The target is an HTH marR-type domain-containing protein from Burkholderiaceae, possibly just one domain of it.

Target sequence: MHISPPRHDDCFAVRQAARHISQLYERHLSAVQITPTQFSIVSALERMPDMTMAELAQAMVMERTTLVRVLQPLVRSGLVMTKLGGPCQRRLQLTLTEGGRTRLADALRHWQAAQEEFEAKFGRQQAARLRRELFRLTSE

Starting nanobody, numbered sequentially rather than by an antibody scheme: DVQLQESGGGLVQAGGSLRLSCAASGSLSDFDIVGWWRQAPGKEREFVARILLGVPKELADSVKGRFTISIDSAENTLALQMNRLKPEDTAVYYCFAQDDNEYWGQGTQVTVSS

The two are predicted to dock like this:
Amino acid sequence: MHISPPRHDDCFAVRQAARHISQLYERHLSAVQITPTQFSIVSALERMPDMTMAELAQAMVMERTTLVRVLQPLVRSGLVMTKLGGPCQRRLQLTLTEGGRTRLADALRHWQAAQEEFEAKFGRQQAARLRRELFRLTSE
Amino acid sequence: DVQLQESGGGLVQAGGSLRLSCAASGSLSDFDIVGWWRQAPGKEREFVARILLGVPKELADSVKGRFTISIDSAENTLALQMNRLKPEDTAVYYCFAQDDNEYWGQGTQVTVSS
């Protein structure tokens, strides 16, 4: 009989869950050619225009170099636009374009379908509790 | 700490071309902004060209159509191709990179004679 240490490993449990739920959301969001990470970034920019790279990296709990790489296709495809802020135009700021707002609007139905599928399988109240604990974990 | 090293400056006759290169100690694709500024004698440093998040390229109006900026990923260098040079392009050219901090090279002299 073999007992796997990963079953008691908090890091493994969270990473396994993240991989699993990401596959679910990717399946739904692929219909509008946006990844779950890109959806989160575009949603954040819709709520808070003109974010700096540092602010967005902090909001996404993401290393700056990873954020640079994830943003590049969004900028290339015209969903996110860059500008330099302040009188000296020294800080890169990010905002959602008209095309980005349209893509977000289209994606919301698919995102809602992913939410409904997850909550049907996992339980609506259980999903709400899990979400609260996870946000508490990342806000510290 | 990020180190930037320019090369390729020199003396050239008006109408000629030069290619500046900038080597970086870190990956150039990891910066928010990479670019070139210049400073002519007795003037303030001014923008020449930049690349934002490795994608959009912006050039100063005075050099549009004559200068091209690019990143060579294999060599990890930032290049400025300068064509149809004019005497007013004479300046010290500085490589620039930005993340949370700003990094500048030491500069390379470009002199365009008439």

All structures and binding effects described here come from computation, not from experiment.

## Variant 1: D30A/L53V

In the starting binder, D30 of CDR1 rested against target T65. L53 of CDR2 sat among target M53, V68, L71, T82 and L92, with a backbone hydrogen bond to Q72. The predicted effect of D30A/L53V was strongly negative. No reliable bound structure emerged. Valine is shorter than leucine and may have underfilled this largely hydrophobic pocket, although D30A could also have contributed.

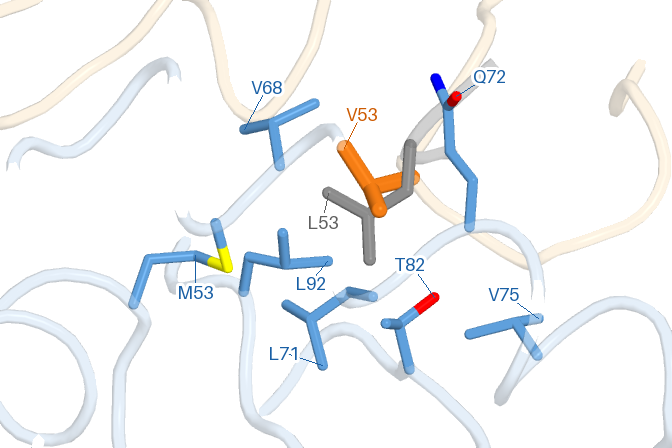
L53V among target M53, V68, L71, T82 and L92, with the old side chain gray, the new one orange and target residues blue. Only one of the repeated predictions is pictured each time, with dashes for its possible hydrogen bonds; the description keeps to bonds found in a majority of the models.

## Variant 2: D32E/D99N

Binder D32, in CDR1, formed a salt bridge with target R64 and lay against M53 and L92. D99, in CDR3, made a backbone hydrogen bond to target R91. D32E/D99N outperformed the start in silico and became the current lead.

E32 kept the salt bridge and the M53 contact, while N99 only grazed R64. The binder's D100 lost its bonds to R64 and R91, but its D30 now paired with target R69. The longer glutamate may have reached R64 more comfortably, though neither change was tested alone.

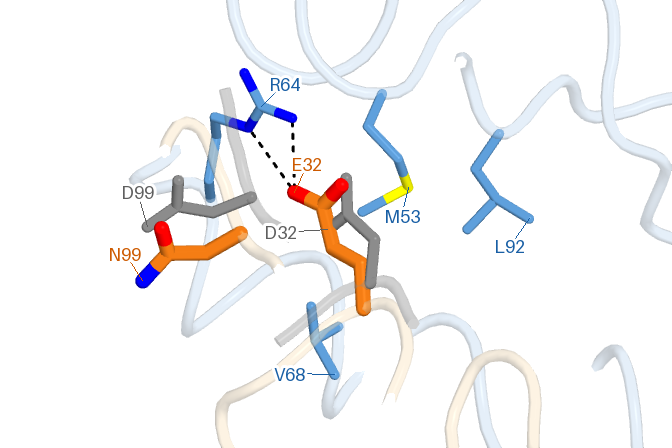
D32E and D99N near target M53, R64, V68 and L92.

## Variant 3: R50S/L52Q

This variant altered CDR2, where R50 leaned on target L84 and L52 on target L92. It was expected to be a much weaker binder than the current lead, and could not be placed confidently on the target. Small or polar replacements probably covered these strand leucines poorly. Even arginine offers a long hydrocarbon stem for such packing, which serine lacks.

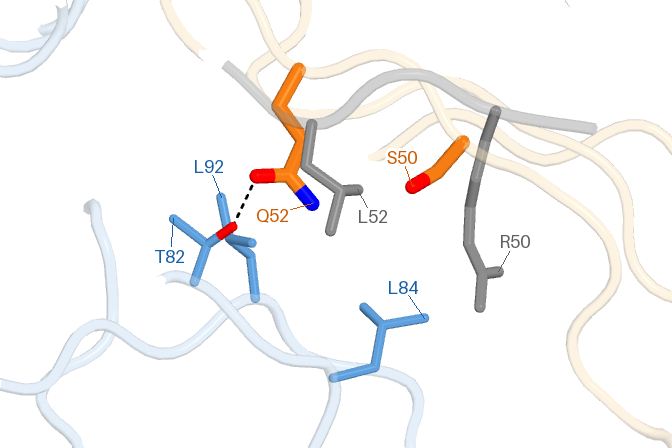
L52Q and R50S beside target T82, L84 and L92.

## Variant 4: D30Y/E102I

Both changes removed acids from the binder: D30 touched target T65 and paired with R69, and E102 of CDR3 paired with target R90. The result was a poorer predicted binder. Y30 lay against T65 and R69, while I102 hardly reached R90. The new packing apparently did not make up for the lost salt bridges.

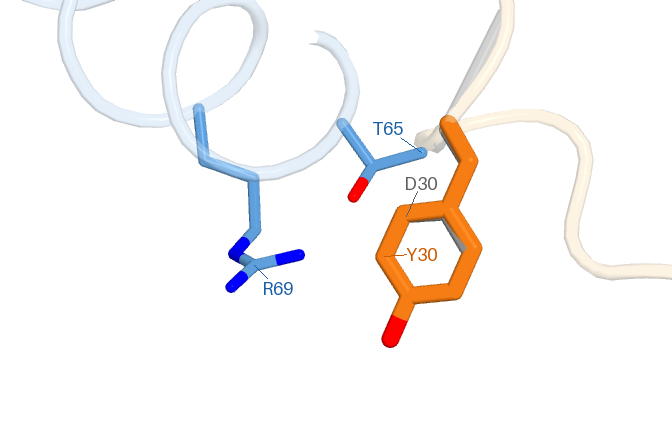
D30Y next to target T65 and R69.

## Variant 5: L53Y/N99Y

Tyrosines replaced the binder's pocket-filling L53 and its N99, which only brushed target R64. These changes were expected to reduce affinity sharply, and no dependable complex was obtained. Since N99 had little contact to lose, the likelier cause was a bulky, hydroxyl-bearing ring at position 53, though a clash from Y99 remained possible.

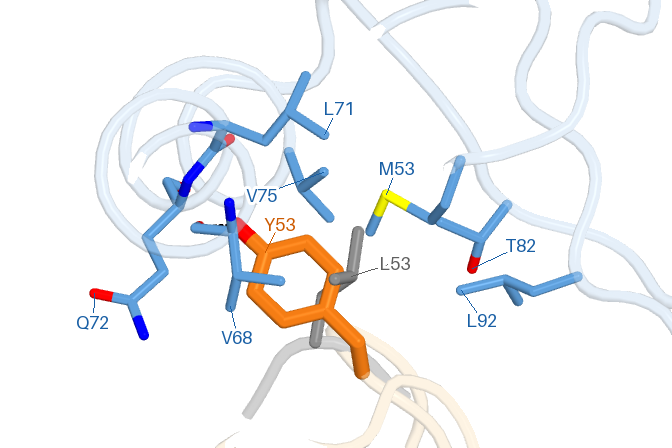
L53Y with target M53, V68, L71, Q72, T82 and L92.

## Variant 6: D30M/L53N

Here the binder exchanged D30, which contacted target T65 and R69, for methionine, and the pocket residue L53 for asparagine. The variant underperformed badly in silico, leaving its binding position unresolved. Asparagine resembles leucine in size, but burying an amide among nonpolar groups is costly. Losing the charge at position 30 may have added to the penalty.

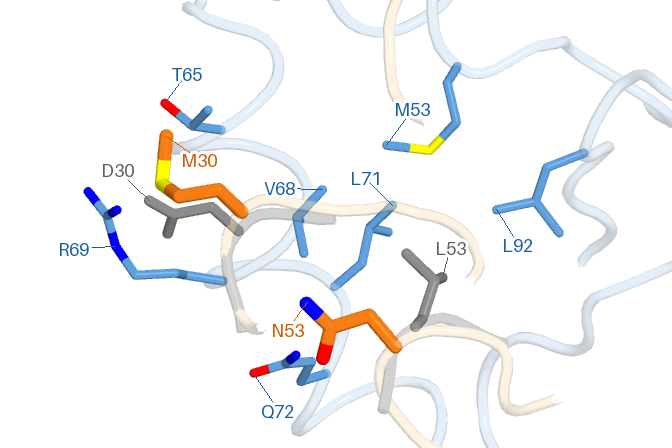
L53N and D30M, laid onto the earlier design's pose, near target M53, T65, V68, R69, L71 and L92.

## Variant 7: L52F

The only change was at binder L52, which lay against target L92. Phenylalanine there was expected to give a far weaker binder. The model found no trustworthy arrangement for the pair. Because phenylalanine is also hydrophobic, shape was the probable problem: a rigid ring may not have fitted where a branched chain did.

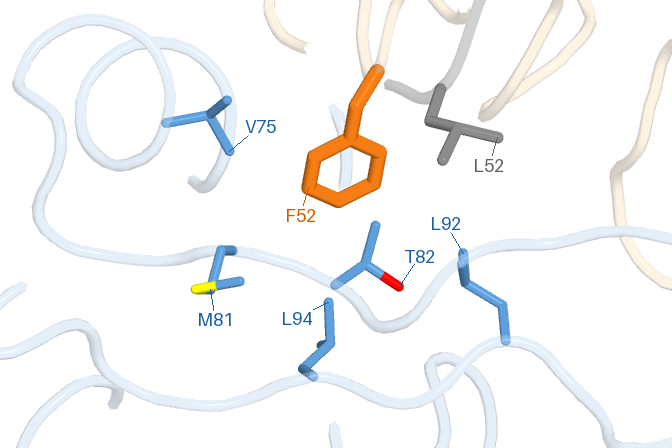
L52F near target V75, M81, T82, L92 and L94.

## Variant 8: E32Y/Q98E

Binder E32 contacted target M53 and paired with R64, while Q98 of CDR3 hydrogen-bonded to the backbone of target R90. For E32Y/Q98E, the predicted effect was strongly negative.

Y32 spread across target M53, R64, V68 and L92, and the binder's D100 regained its salt bridge to R64. E98 scarcely touched R90. Broader packing seemingly could not replace the original polar bonds. Glutamate, unlike glutamine, has no side-chain donor for a backbone carbonyl.

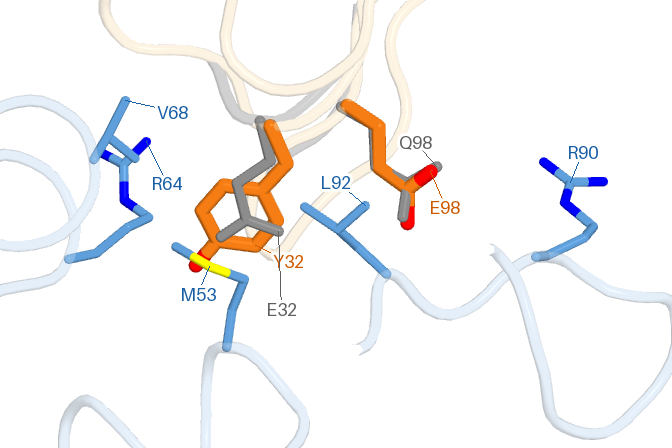
E32Y and Q98E with target M53, R64, V68, R90 and L92.

## Variant 9: F31I/E32M

In CDR1, F31 just reached target V68, and E32 held target M53 and R64. With F31I/E32M, the nanobody was a much poorer predicted binder.

I31 stayed marginal, and M32 rested on target M53 and L92 without a salt bridge. Binder D100 paired with R64 instead, and the backbone hydrogen bond to target Q72 shifted from binder L53 to S29. As in variant 8, an acid at position 100 appeared not to substitute for one at 32.

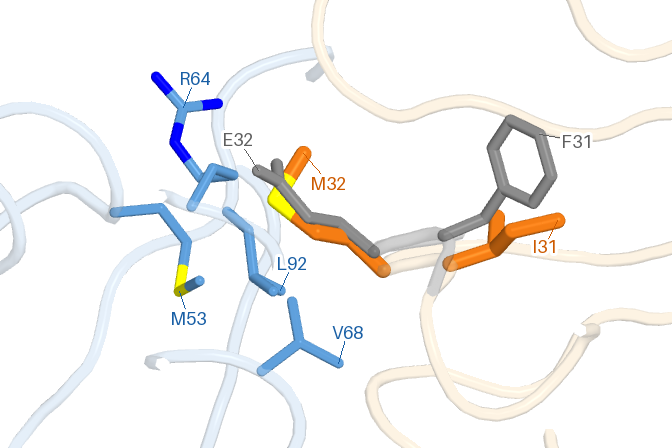
E32M and F31I beside target M53, R64, V68 and L92.

## Variant 10: D30H/R50I

Binder D30 contacted target T65 and R69, and R50 lay on target L84. Replacing them with histidine and isoleucine was expected to reduce affinity.

H30 only skimmed T65 and V68, while I50 kept the L84 contact. Binder I33 and L52 also settled onto L84, and I33 onto R90, but L53 lost its hydrogen bond to target Q72. That loss and the missing R69 salt bridge plausibly outweighed the extra packing.

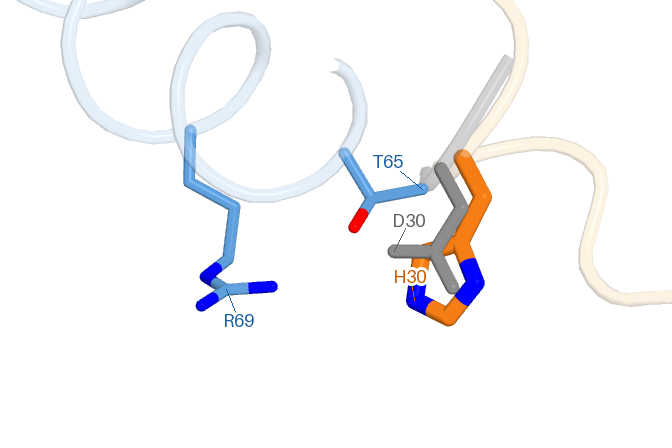
D30H near target T65 and R69.

## Variant 11: Q98H/D100I

Both changes fell in CDR3, where Q98 bonded to the backbone of target R90 and D100 grazed target R64. This variant underperformed the current lead in silico by a wide margin.

H98 lost the hydrogen bond, and I100 lay against R64. Binder I33 and L52 gained contact with target L84, but L53 let go of target M53 and ceded its Q72 bond to S29. Changes in CDR3 may thus have unsettled the distant pocket.

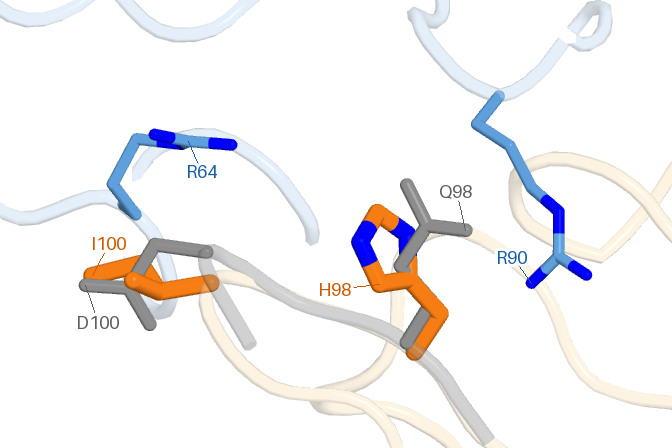
Q98H and D100I beside target R64 and R90.

## Variant 12: L53F/D100T

Phenylalanine replaced binder L53 in the hydrophobic pocket, and threonine replaced D100 at the edge of target R64. A much weaker binder was expected, and the complex could not be modelled with confidence. Together with variant 5, this suggested that the pocket had little room for a ring, even without a hydroxyl, though both variants carried a second change.

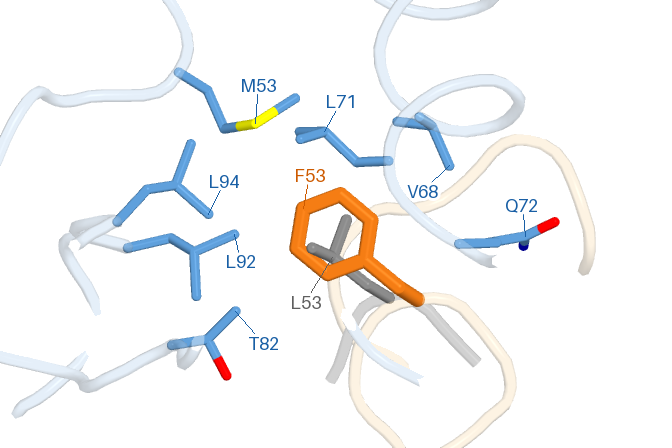
L53F among target M53, V68, L71, T82, L92 and L94.

## Variant 13: I33V/L53M

Binder I33, in CDR1, made slight contact with target L84, while L53 filled the pocket and bonded to target Q72. The predicted effect of I33V/L53M was markedly negative.

The new methionine reached the same pocket residues as leucine, and V33 rested on L84. Binder E32 and L52 gained contacts with target L92 and L84 respectively, and the Q72 bond moved to binder S29. These contacts did not readily explain so large a drop. Flexible methionine may have fitted less snugly.

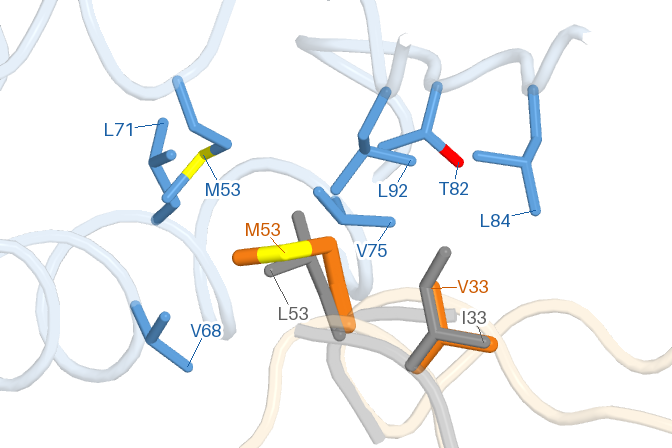
L53M and I33V with target M53, V68, L71, T82, L84 and L92.

## Variant 14: E32D/E102Q

This variant restored aspartate at binder position 32, where glutamate contacted target M53 and R64, and neutralized E102, the partner of target R90. It was a far poorer predicted binder.

D32 still paired with R64 and touched M53 and L92, but Q102 barely met R90. The binder also lost the D30 salt bridge to target R69 and the L53 bond to target Q72. The shorter acid may have shifted the loops, though its effect could not be separated from that of E102Q.

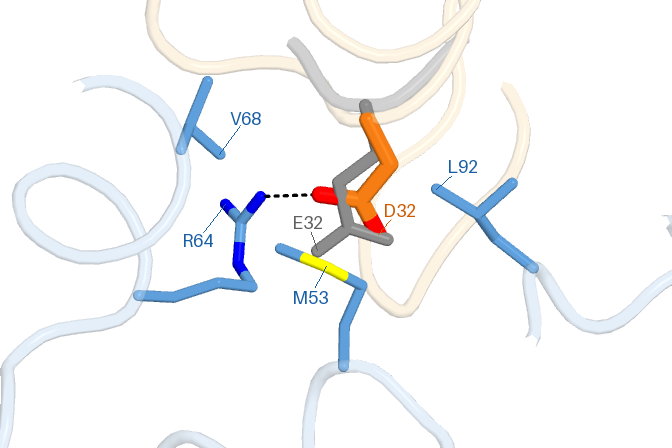
E32D near target M53, R64, V68 and L92.

## Variant 15: F31M/D100E

Both original residues were peripheral, with binder F31 brushing target V68 and D100 brushing target R64. F31M/D100E was expected to enhance affinity, and the variant became the current lead.

M31 remained marginal, E100 lay against R64 without a salt bridge, and binder D30 left target T65. A longer acid beside the arginine may have helped, but F31M could equally have contributed.

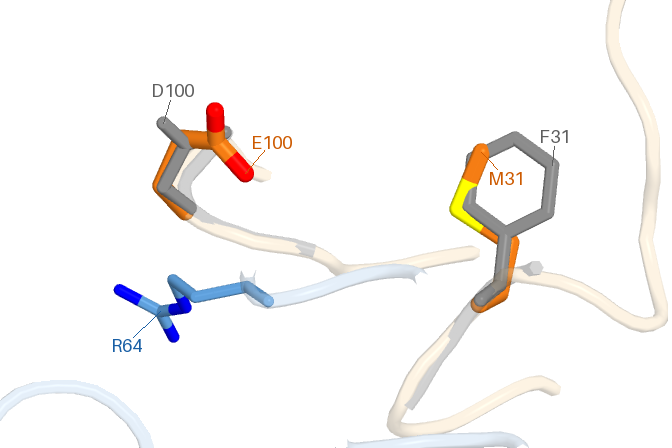
D100E and F31M, with target R64.

## Variant 16: P56A

Binder P56, in CDR2, rested against target V75. Alanine at this position outperformed proline in silico, so P56A joined the current lead. A56 gave up the V75 contact and only grazed target T82, so contacts did not account for the gain. Removing proline's backbone constraint may have let the loop settle more favorably.

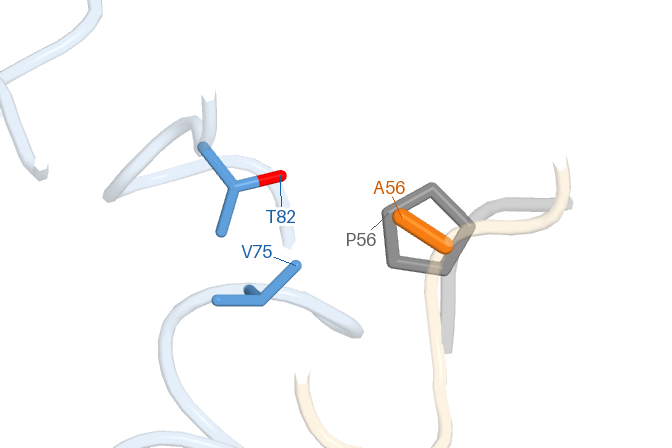
P56A near target V75 and T82.

## Variant 17: D30Y/E100W

Aromatic residues replaced binder D30, which paired with target R69, and E100, which lay against target R64. The predicted effect was negative. Y30 touched R69 without a salt bridge, and W100 contacted target T65 instead of R64. Rings again seemed to suit this arginine-rich surface less well than acids.

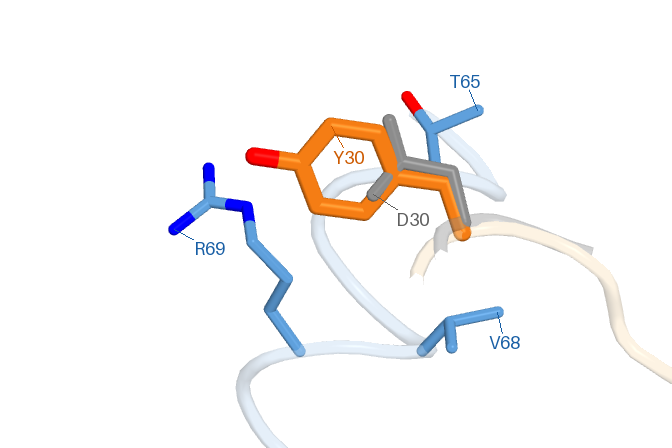
D30Y beside target T65, V68 and R69.

## Variant 18: D30Q/I33F

Binder D30 paired with target R69, while I33 lightly touched target L84 and R90. D30Q/I33F was expected to be a weaker binder than the current lead. F33 lay against L84, but Q30 lost the salt bridge and merely grazed target V68. As in earlier variants, added packing apparently failed to offset the missing charge.

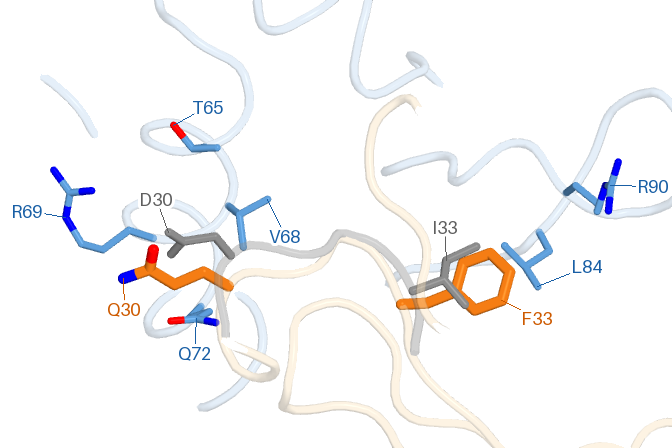
D30Q and I33F with target T65, V68, R69, L84 and R90.

## What the predictions favor

The best design was variant 16, carrying F31M/D32E/P56A/D99N/D100E. It was a far better predicted binder than the start, with a confidently modelled interface.

Final sequence: DVQLQESGGGLVQAGGSLRLSCAASGSLSDMEIVGWWRQAPGKEREFVARILLGVAKELADSVKGRFTISIDSAENTLALQMNRLKPEDTAVYYCFAQNENEYWGQGTQVTVSS

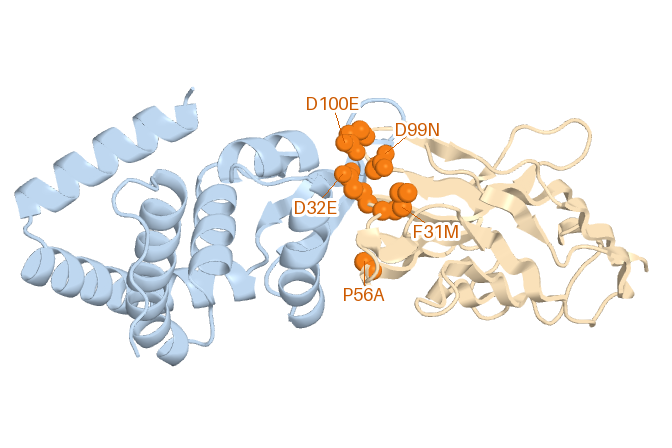
The final complex, with the target pale blue, the binder pale orange and side chains that differ from the start as orange spheres.

The predictions favored a hydrophobic CDR2 supported by acidic neighboring loops. Binder L53 filled the pocket of target M53, V68, L71, T82 and L92. Every variant replacing it fared much worse, although each carried another change. Beside it, L52 covered target T82 and L92, R50 covered L84, and V55 met Q72, V75 and R76. Alanine was preferred to proline at binder position 56.

Around this core, the models favored binder D30 facing target R69, E32 and E100 facing R64, and E102 facing R90. Hydrogen bonds ran from binder Q98 to the backbone of target R90, and through backbone contacts from S29 and L53 to target Q72. The changes to avoid, on these predictions, were rings or polar groups at binder positions 52 and 53, replacement of Q98, and trading salt bridges to the target's arginines for extra packing.